User: The target is the putative HNH nuclease YajD from Bacillota: MAIKKQCSKIGCKNLIPRNQKPPYCKEHINEFKQLTSRNRQIQKDEYDEFYSSTPWKKMRAYILSKHNYMCAECKERGELQFADTVHHKQPIREPEGWELRLVESNLVPLCRSCHNKAHREKGGNYNG

The starting nanobody, numbered sequentially rather than by an antibody scheme, is: QVQLVESGGGSVQPGGSLRLSCVVSGYTSGIAAMGWFRQVPGKGLEWVSGIVINTGNTYYADSVKGRFTISQDNAKNTVYLQMNSLKPEDTAMYYCAALYVDIDDGRSYLYWGKGTQVTVSS

The two are predicted to dock like this:
Amino acid sequence: MAIKKQCSKIGCKNLIPRNQKPPYCKEHINEFKQLTSRNRQIQKDEYDEFYSSTPWKKMRAYILSKHNYMCAECKERGELQFADTVHHKQPIREPEGWELRLVESNLVPLCRSCHNKAHREKGGNYNG
Amino acid sequence: QVQLVESGGGSVQPGGSLRLSCVVSGYTSGIAAMGWFRQVPGKGLEWVSGIVINTGNTYYADSVKGRFTISQDNAKNTVYLQMNSLKPEDTAMYYCAALYVDIDDGRSYLYWGKGTQVTVSS
């Protein structure tokens, strides 16, 4: 593409390719990257706050007690194992899962092994 | 913290009976469930039986159902495993385990005893 445009920083006269994303020259691209990194950190802090929250701790204890502290996936296979975690079926890092973060139908008690298996399968598909 | 001490293991002939005990000490108020596991050398742990402390609900592996009975004495902080009609395949090291659920930190902890040997042979 021979067509160029001005950098989107106010007052900057540097030219960049018309279709460049993000639309900032080399002098101003780092400012954009810093803002993007800060926004990801804010989301991570909100996520960590949820798992330390009183509503989550009470819901976790309720789910464990309701299922007699047994791993649901082991029980489905006819096996018996203690559940030591409560897993979100829809991950709360995704918008749909965030809305379901305290909804009982989105929560399943798992043992360590079944919980690690669920994370390996999800982690293998996540290449953002 | 939480400590578990098993006792009552030993040697018996097939068809015999043993009663295992697990005495719990330390910070016991967060213990939600307890269970018995067993291990034959060279094999993994097998879940044998469990009990939910506040409801008394009990669970058994199919291999011991009808022969083993788990029970609790909350006044003594003790869980028992009554083992009847013992078979050679019941020979194993038996471990008591306690599931501690800590509402304040939002975590669960699994505590283990050191084990007691059960040997069933003629």

Expert: Every structure and binding outcome here is a computational prediction, not a laboratory measurement.

User: Do A32L, L99N and S108W together loosen the binder's hold? Its Ala32 rests on target Tyr69, its Leu99 on target Tyr69 and Phe82, and its Ser108 hydrogen-bonds to target Arg60 beside Asp84.

Expert: Yes, the predicted hold is greatly reduced, and no reliable pose emerges. Making Leu99 polar may sacrifice hydrophobic contact with two rings, though the larger residues could also cause crowding.

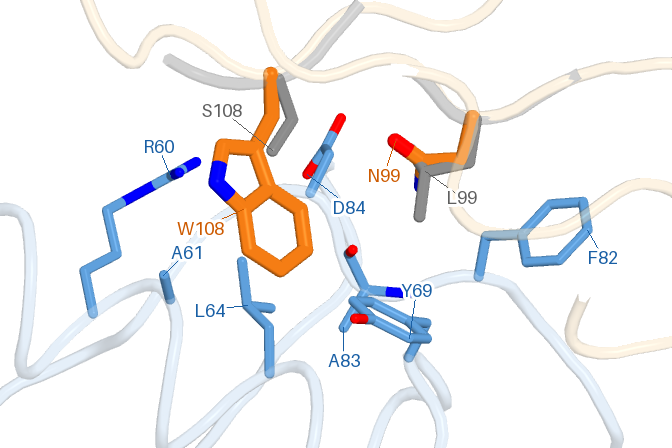
S108W and L99N overlaid on the earlier pose, with old side chains gray, new ones orange and target residues, including Arg60, Tyr69 and Phe82, blue. The close-ups each come from a single predicted structure, whose polar contacts are dashed; the text follows the consensus of the predictions, so the two can differ.

User: What's the likely effect of A32G, L99F and S108D, at those same contacts?

Expert: A large predicted loss in binding, without a dependable pose. Binder Asp108 might repel target Asp84, but no substitution is isolated.

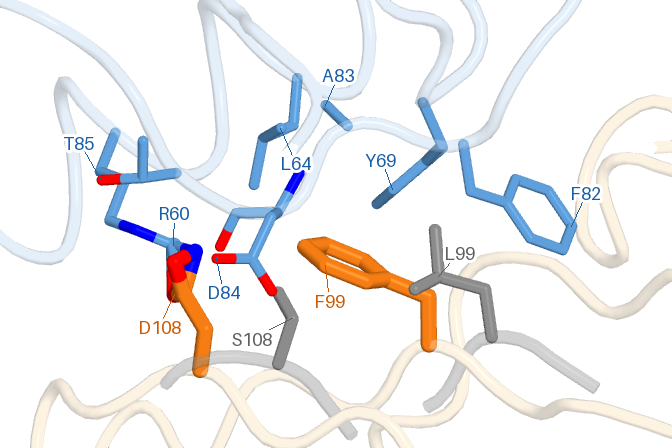
L99F and S108D near target Arg60, Tyr69, Phe82 and Asp84.

User: Rate G35Q, N57D and D105G as positive, negative or null for affinity. Binder Asn57 hydrogen-bonds to target Asn68, while binder Gly35 and Asp105 graze target Phe82 and Lys57, respectively.

Expert: Strongly negative, by prediction. Binder Gln35 presses on target Phe82, the Asn68 bond disappears, and the pose shifts, costing contacts with target Tyr69, Met70 and Phe82. Glutamine may wedge the surfaces apart.

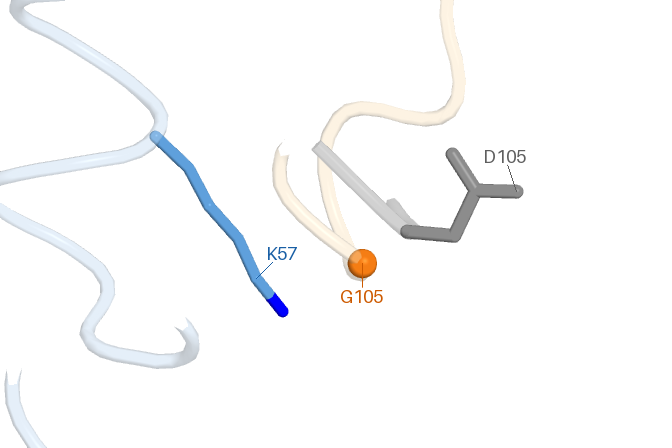
D105G beside target Lys57.

User: Can I order M34V without worrying about losing binding? This CDR1 methionine only brushes target Phe82.

Expert: Yes, predicted binding holds steady. Valine seems equally peripheral, although binder Ala33 loses contact with target Tyr69. The starting design remains the current lead.

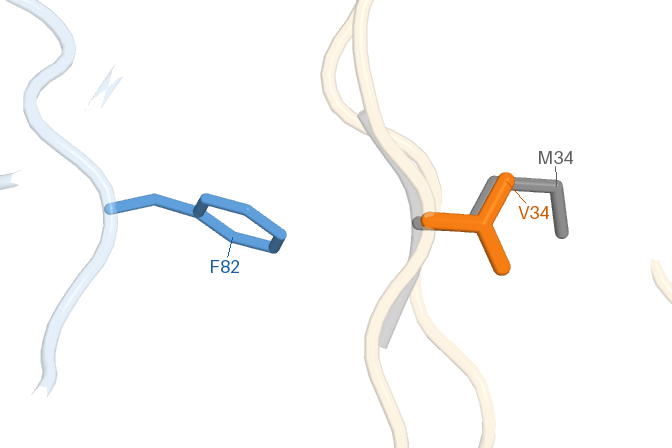
M34V beside target Phe82.

User: Would you expect T28I to help the binder engage? Its Thr28, in CDR1, has no lasting target contact.

Expert: No, modelled engagement seems unaffected, so it is not kept. Isoleucine also stays off the target, and extra contacts from binder Trp47 to target Gln81 and Phe82 bring no evident benefit.

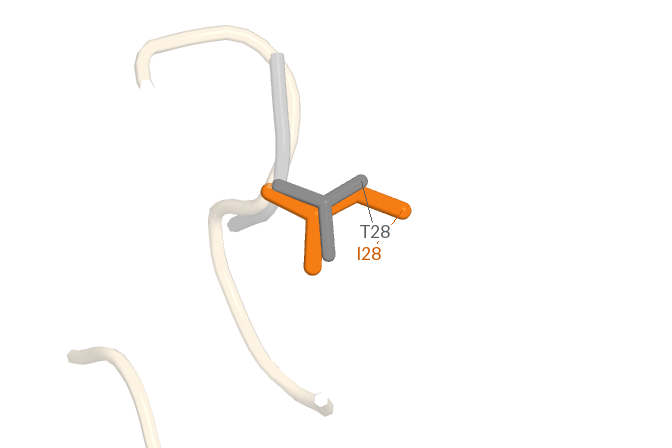
T28I on the binder.

User: Do V52Y, R107D and L110W weaken the hold? Binder Val52 sits against target Asn68 and Tyr69, Arg107 skims target Arg60, and Leu110 meets target Phe82.

Expert: Yes, the computed hold is far weaker, with no trustworthy pose. Two bulky aromatics may overfill spaces suited to smaller side chains.

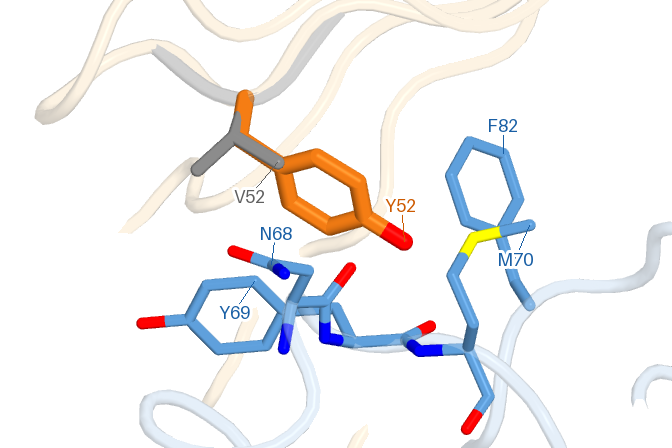
V52Y overlaid on the earlier pose, near target Asn68 and Tyr69.

User: What's the likely effect of G35A, L99R and G106S? Binder Gly35 grazes target Phe82, Leu99 touches both target rings, and the Gly106 backbone hydrogen-bonds to target Arg60.

Expert: A steep loss in binding is expected, and no pose is convincing. Burying arginine's charge in the hydrophobic patch is one plausible cause.

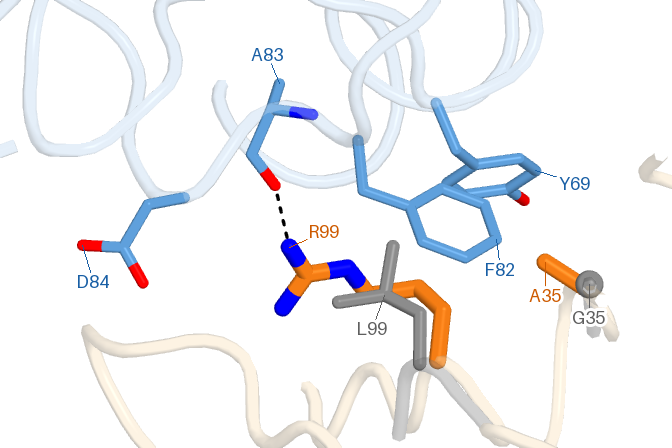
L99R and G35A near target Tyr69 and Phe82.

User: Rate G35Y, I103A and R107G for affinity. Binder Ile103 leans on target Ala61, while the other two positions lightly touch target Phe82 and Arg60.

Expert: Very negative in the prediction, with no credible pose. Every design that enlarges binder Gly35 fares badly, suggesting limited room, although other substitutions always accompany it.

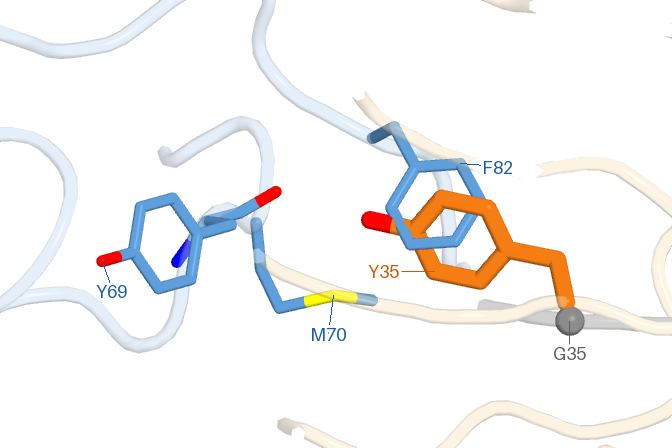
G35Y overlaid on the earlier pose, near target Tyr69, Met70 and Phe82.

User: Can I order N57P without losing binding? It removes the CDR2 asparagine that hydrogen-bonds to target Asn68.

Expert: Yes, binding is predicted to improve, and this becomes the current lead. Proline nestles against target Asn68, and binder Tyr59 gains contact with target Met70. That packing may outweigh the lost bond.

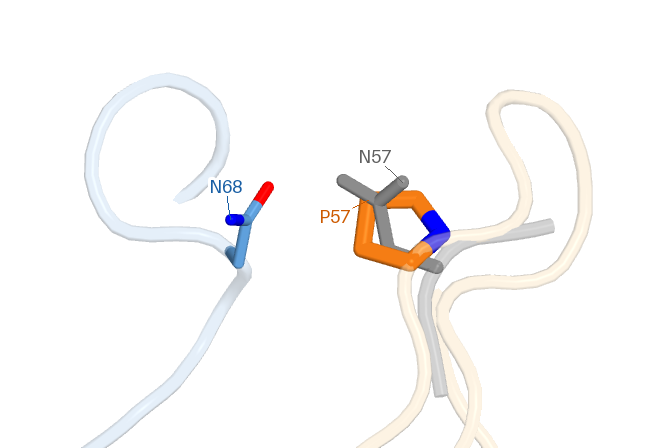
N57P beside target Asn68.

User: Would you expect A32V, Y59F and G106R to help? Binder Ala32 touches target Tyr69, Tyr59 hydrogen-bonds to target Asn68 and covers its Met70 and Leu80, and the binder's Gly106 backbone bonds to target Arg60.

Expert: No, they are expected to hinder engagement. Binder Val32 keeps its contact, and Arg106 retains the backbone bond while adding a salt bridge to target Asp48. However, binder Phe59 lacks the hydrogen-bonding hydroxyl and leaves target Met70 and Leu80, which may cost more than the bridge gains.

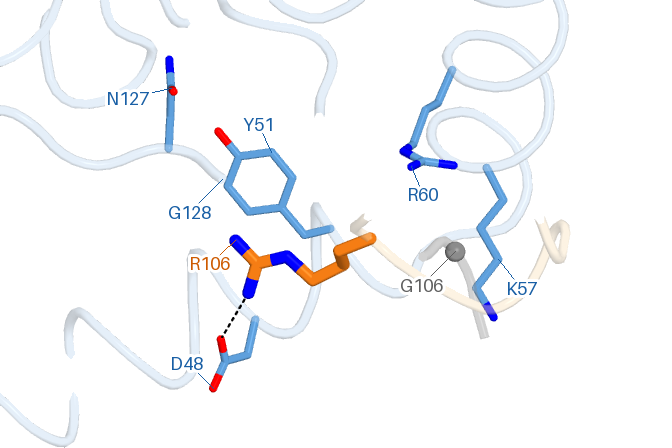
G106R near target Asp48, Tyr51 and Arg60.

User: Does D104W reduce the hold? This CDR3 aspartate has a backbone hydrogen bond with target Lys57.

Expert: Yes, the predicted hold is reduced. The bond survives, but binder Phe37 loses target Gln81 and binder Tyr59 loses target Met70. The local contacts don't explain why.

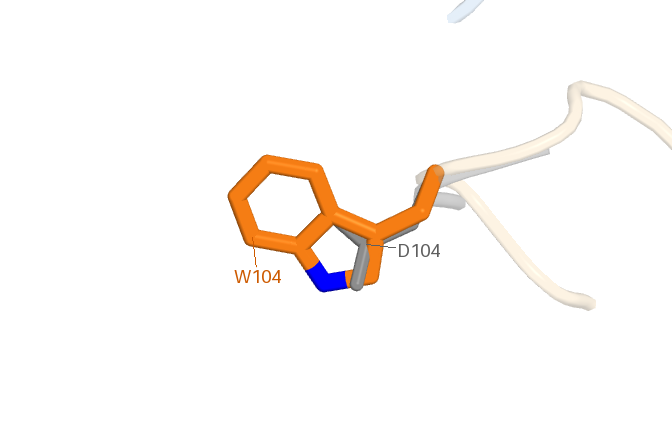
D104W on the binder.

User: What's the likely effect of A32V, L99V and R107D? The first two positions touch target Tyr69, and the third skims target Arg60.

Expert: A major loss in modelled binding, with no settled pose. Binder Val99 may be too short to replace leucine, though R107D also appears only in poor designs.

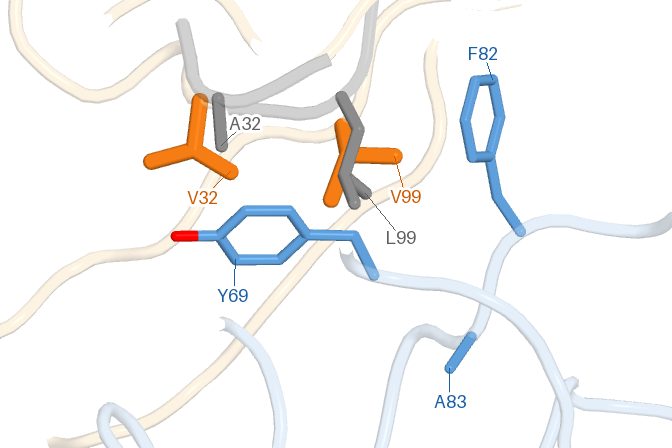
L99V and A32V near target Tyr69 and Phe82.

User: Rate A32L, I103W and R107D for affinity. The old residues border target Tyr69, Ala61 and Arg60, respectively.

Expert: Sharply negative, as computed. Added bulk or the charge reversal could be responsible, but there is no reliable pose to inspect.

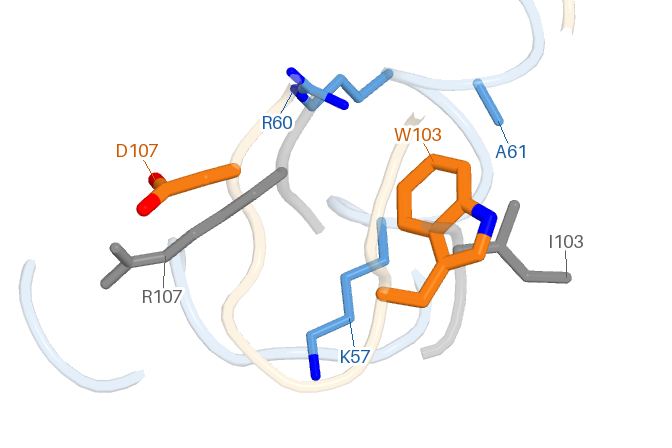
I103W and R107D overlaid on the earlier pose, near target Lys57, Arg60 and Ala61.

User: Can I order P57I, I103V and L110M without losing binding? These positions lie against target Asn68, Ala61 and Phe82, respectively.

Expert: Yes, predicted binding improves, and all three enter the current lead. Binder Met110 stays on target Phe82, while Ile57 and Val103 make only glancing contact. Flexible methionine may fit the ring better, but the contacts don't explain the gain.

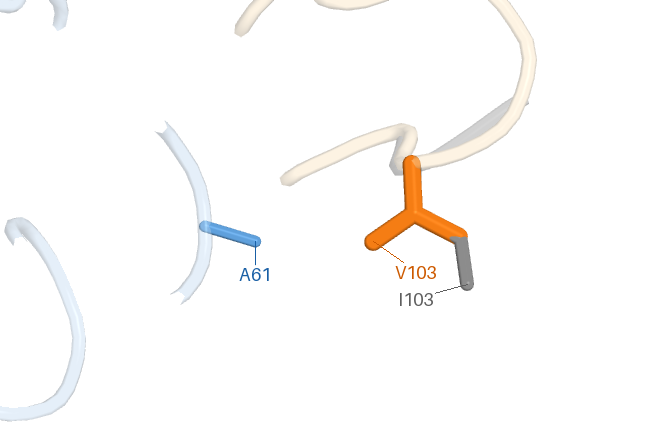
I103V beside target Ala61.

User: Would you expect Y109R to help? This CDR3 tyrosine has no consistent target contact.

Expert: No, it is predicted to hinder engagement severely. Arginine makes no stable contact either, but binder Arg107 now approaches target Arg112, so repulsion may contribute.

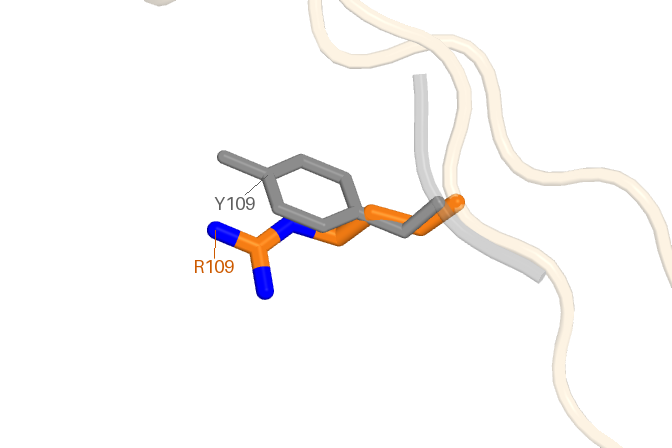
Y109R on the binder.

User: Do T28I, D105R and Y109R together reduce the hold? Of the old binder residues, only Asp105 even grazes the target, at Lys57.

Expert: No, the modelled hold becomes firmer, making this the current lead. The three positions gain no contacts, but binder Val103 settles onto target Ala61. Since T28I alone is neutral in the starting design and Y109R alone is harmful, D105R or the combination may reposition CDR3.

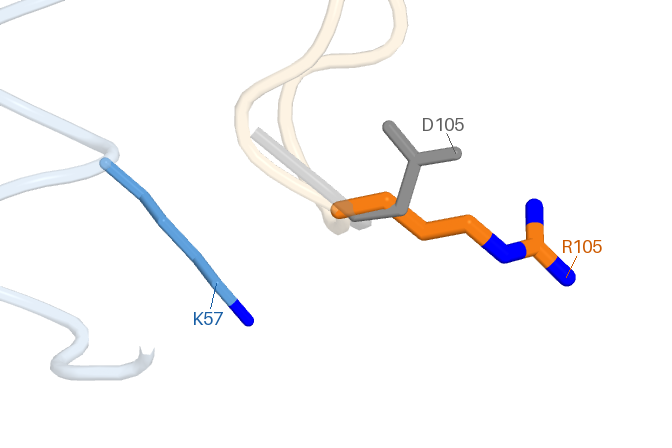
D105R beside target Lys57.

User: What's the likely effect of S108I? Binder Ser108 still hydrogen-bonds to target Arg60 and touches target Asp84.

Expert: A large drop in predicted binding. Isoleucine contacts target Arg60, Leu64 and Asp84 but forfeits the hydrogen bond, and binder Val101 loses target Leu64 and Tyr69. This charged spot seems to suit a small, neutral hydroxyl group.

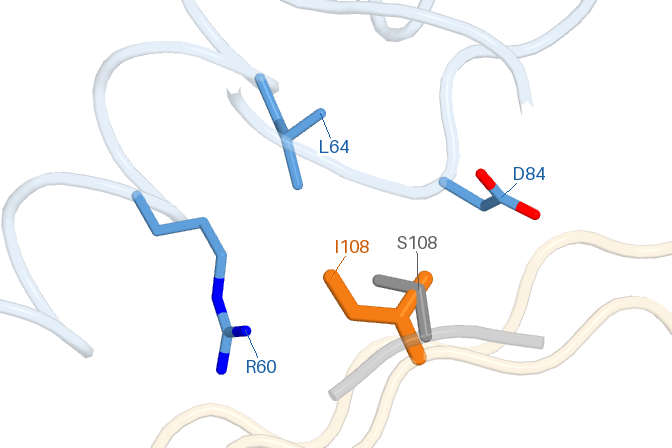
S108I near target Arg60, Leu64 and Asp84.

User: Which design is best overall?

Expert: The current lead, carrying T28I, N57I, I103V, D105R, Y109R and L110M, is predicted to bind far better than the start: QVQLVESGGGSVQPGGSLRLSCVVSGYISGIAAMGWFRQVPGKGLEWVSGIVINTGITYYADSVKGRFTISQDNAKNTVYLQMNSLKPEDTAMYYCAALYVDVDRGRSRMYWGKGTQVTVSS

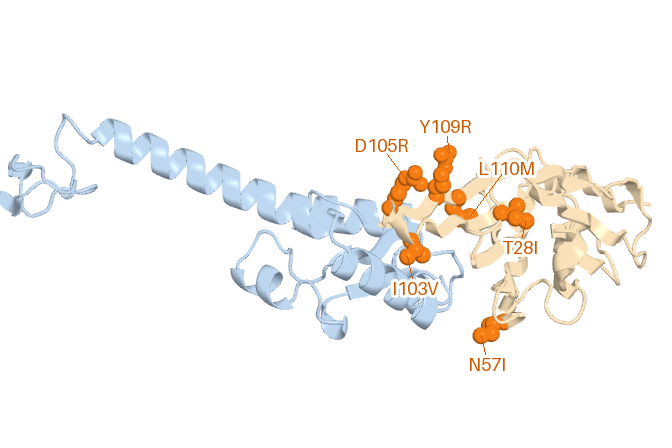
The final complex, with the target pale blue, the binder pale orange and substituted side chains as orange spheres.

User: What does this target want from a binder?

Expert: The predictions favor close hydrophobic cover over its two rings. Binder Ala32, Val52, Leu99 and Val101 surround target Tyr69 with small or medium aliphatic side chains. Binder Ala33 and Met110, with framework Phe37 and Trp47, enclose target Phe82.

Around that core, they favor retaining hydrogen bonds: binder Tyr59 to target Asn68, binder Ser108 to target Arg60, and backbone bonds from binder positions 104 and 106 to target Lys57 and Arg60. Binder position 57 accepts proline or isoleucine, and position 103 suits a modest aliphatic residue.

They disfavor isoleucine at binder position 108 and tryptophan at 104. Replacing binder Leu99, enlarging Gly35 or making Arg107 acidic also looks risky, though that evidence comes only from combined substitutions. Arg109 is favored only alongside its partner substitutions, so avoid adding it to the binder alone.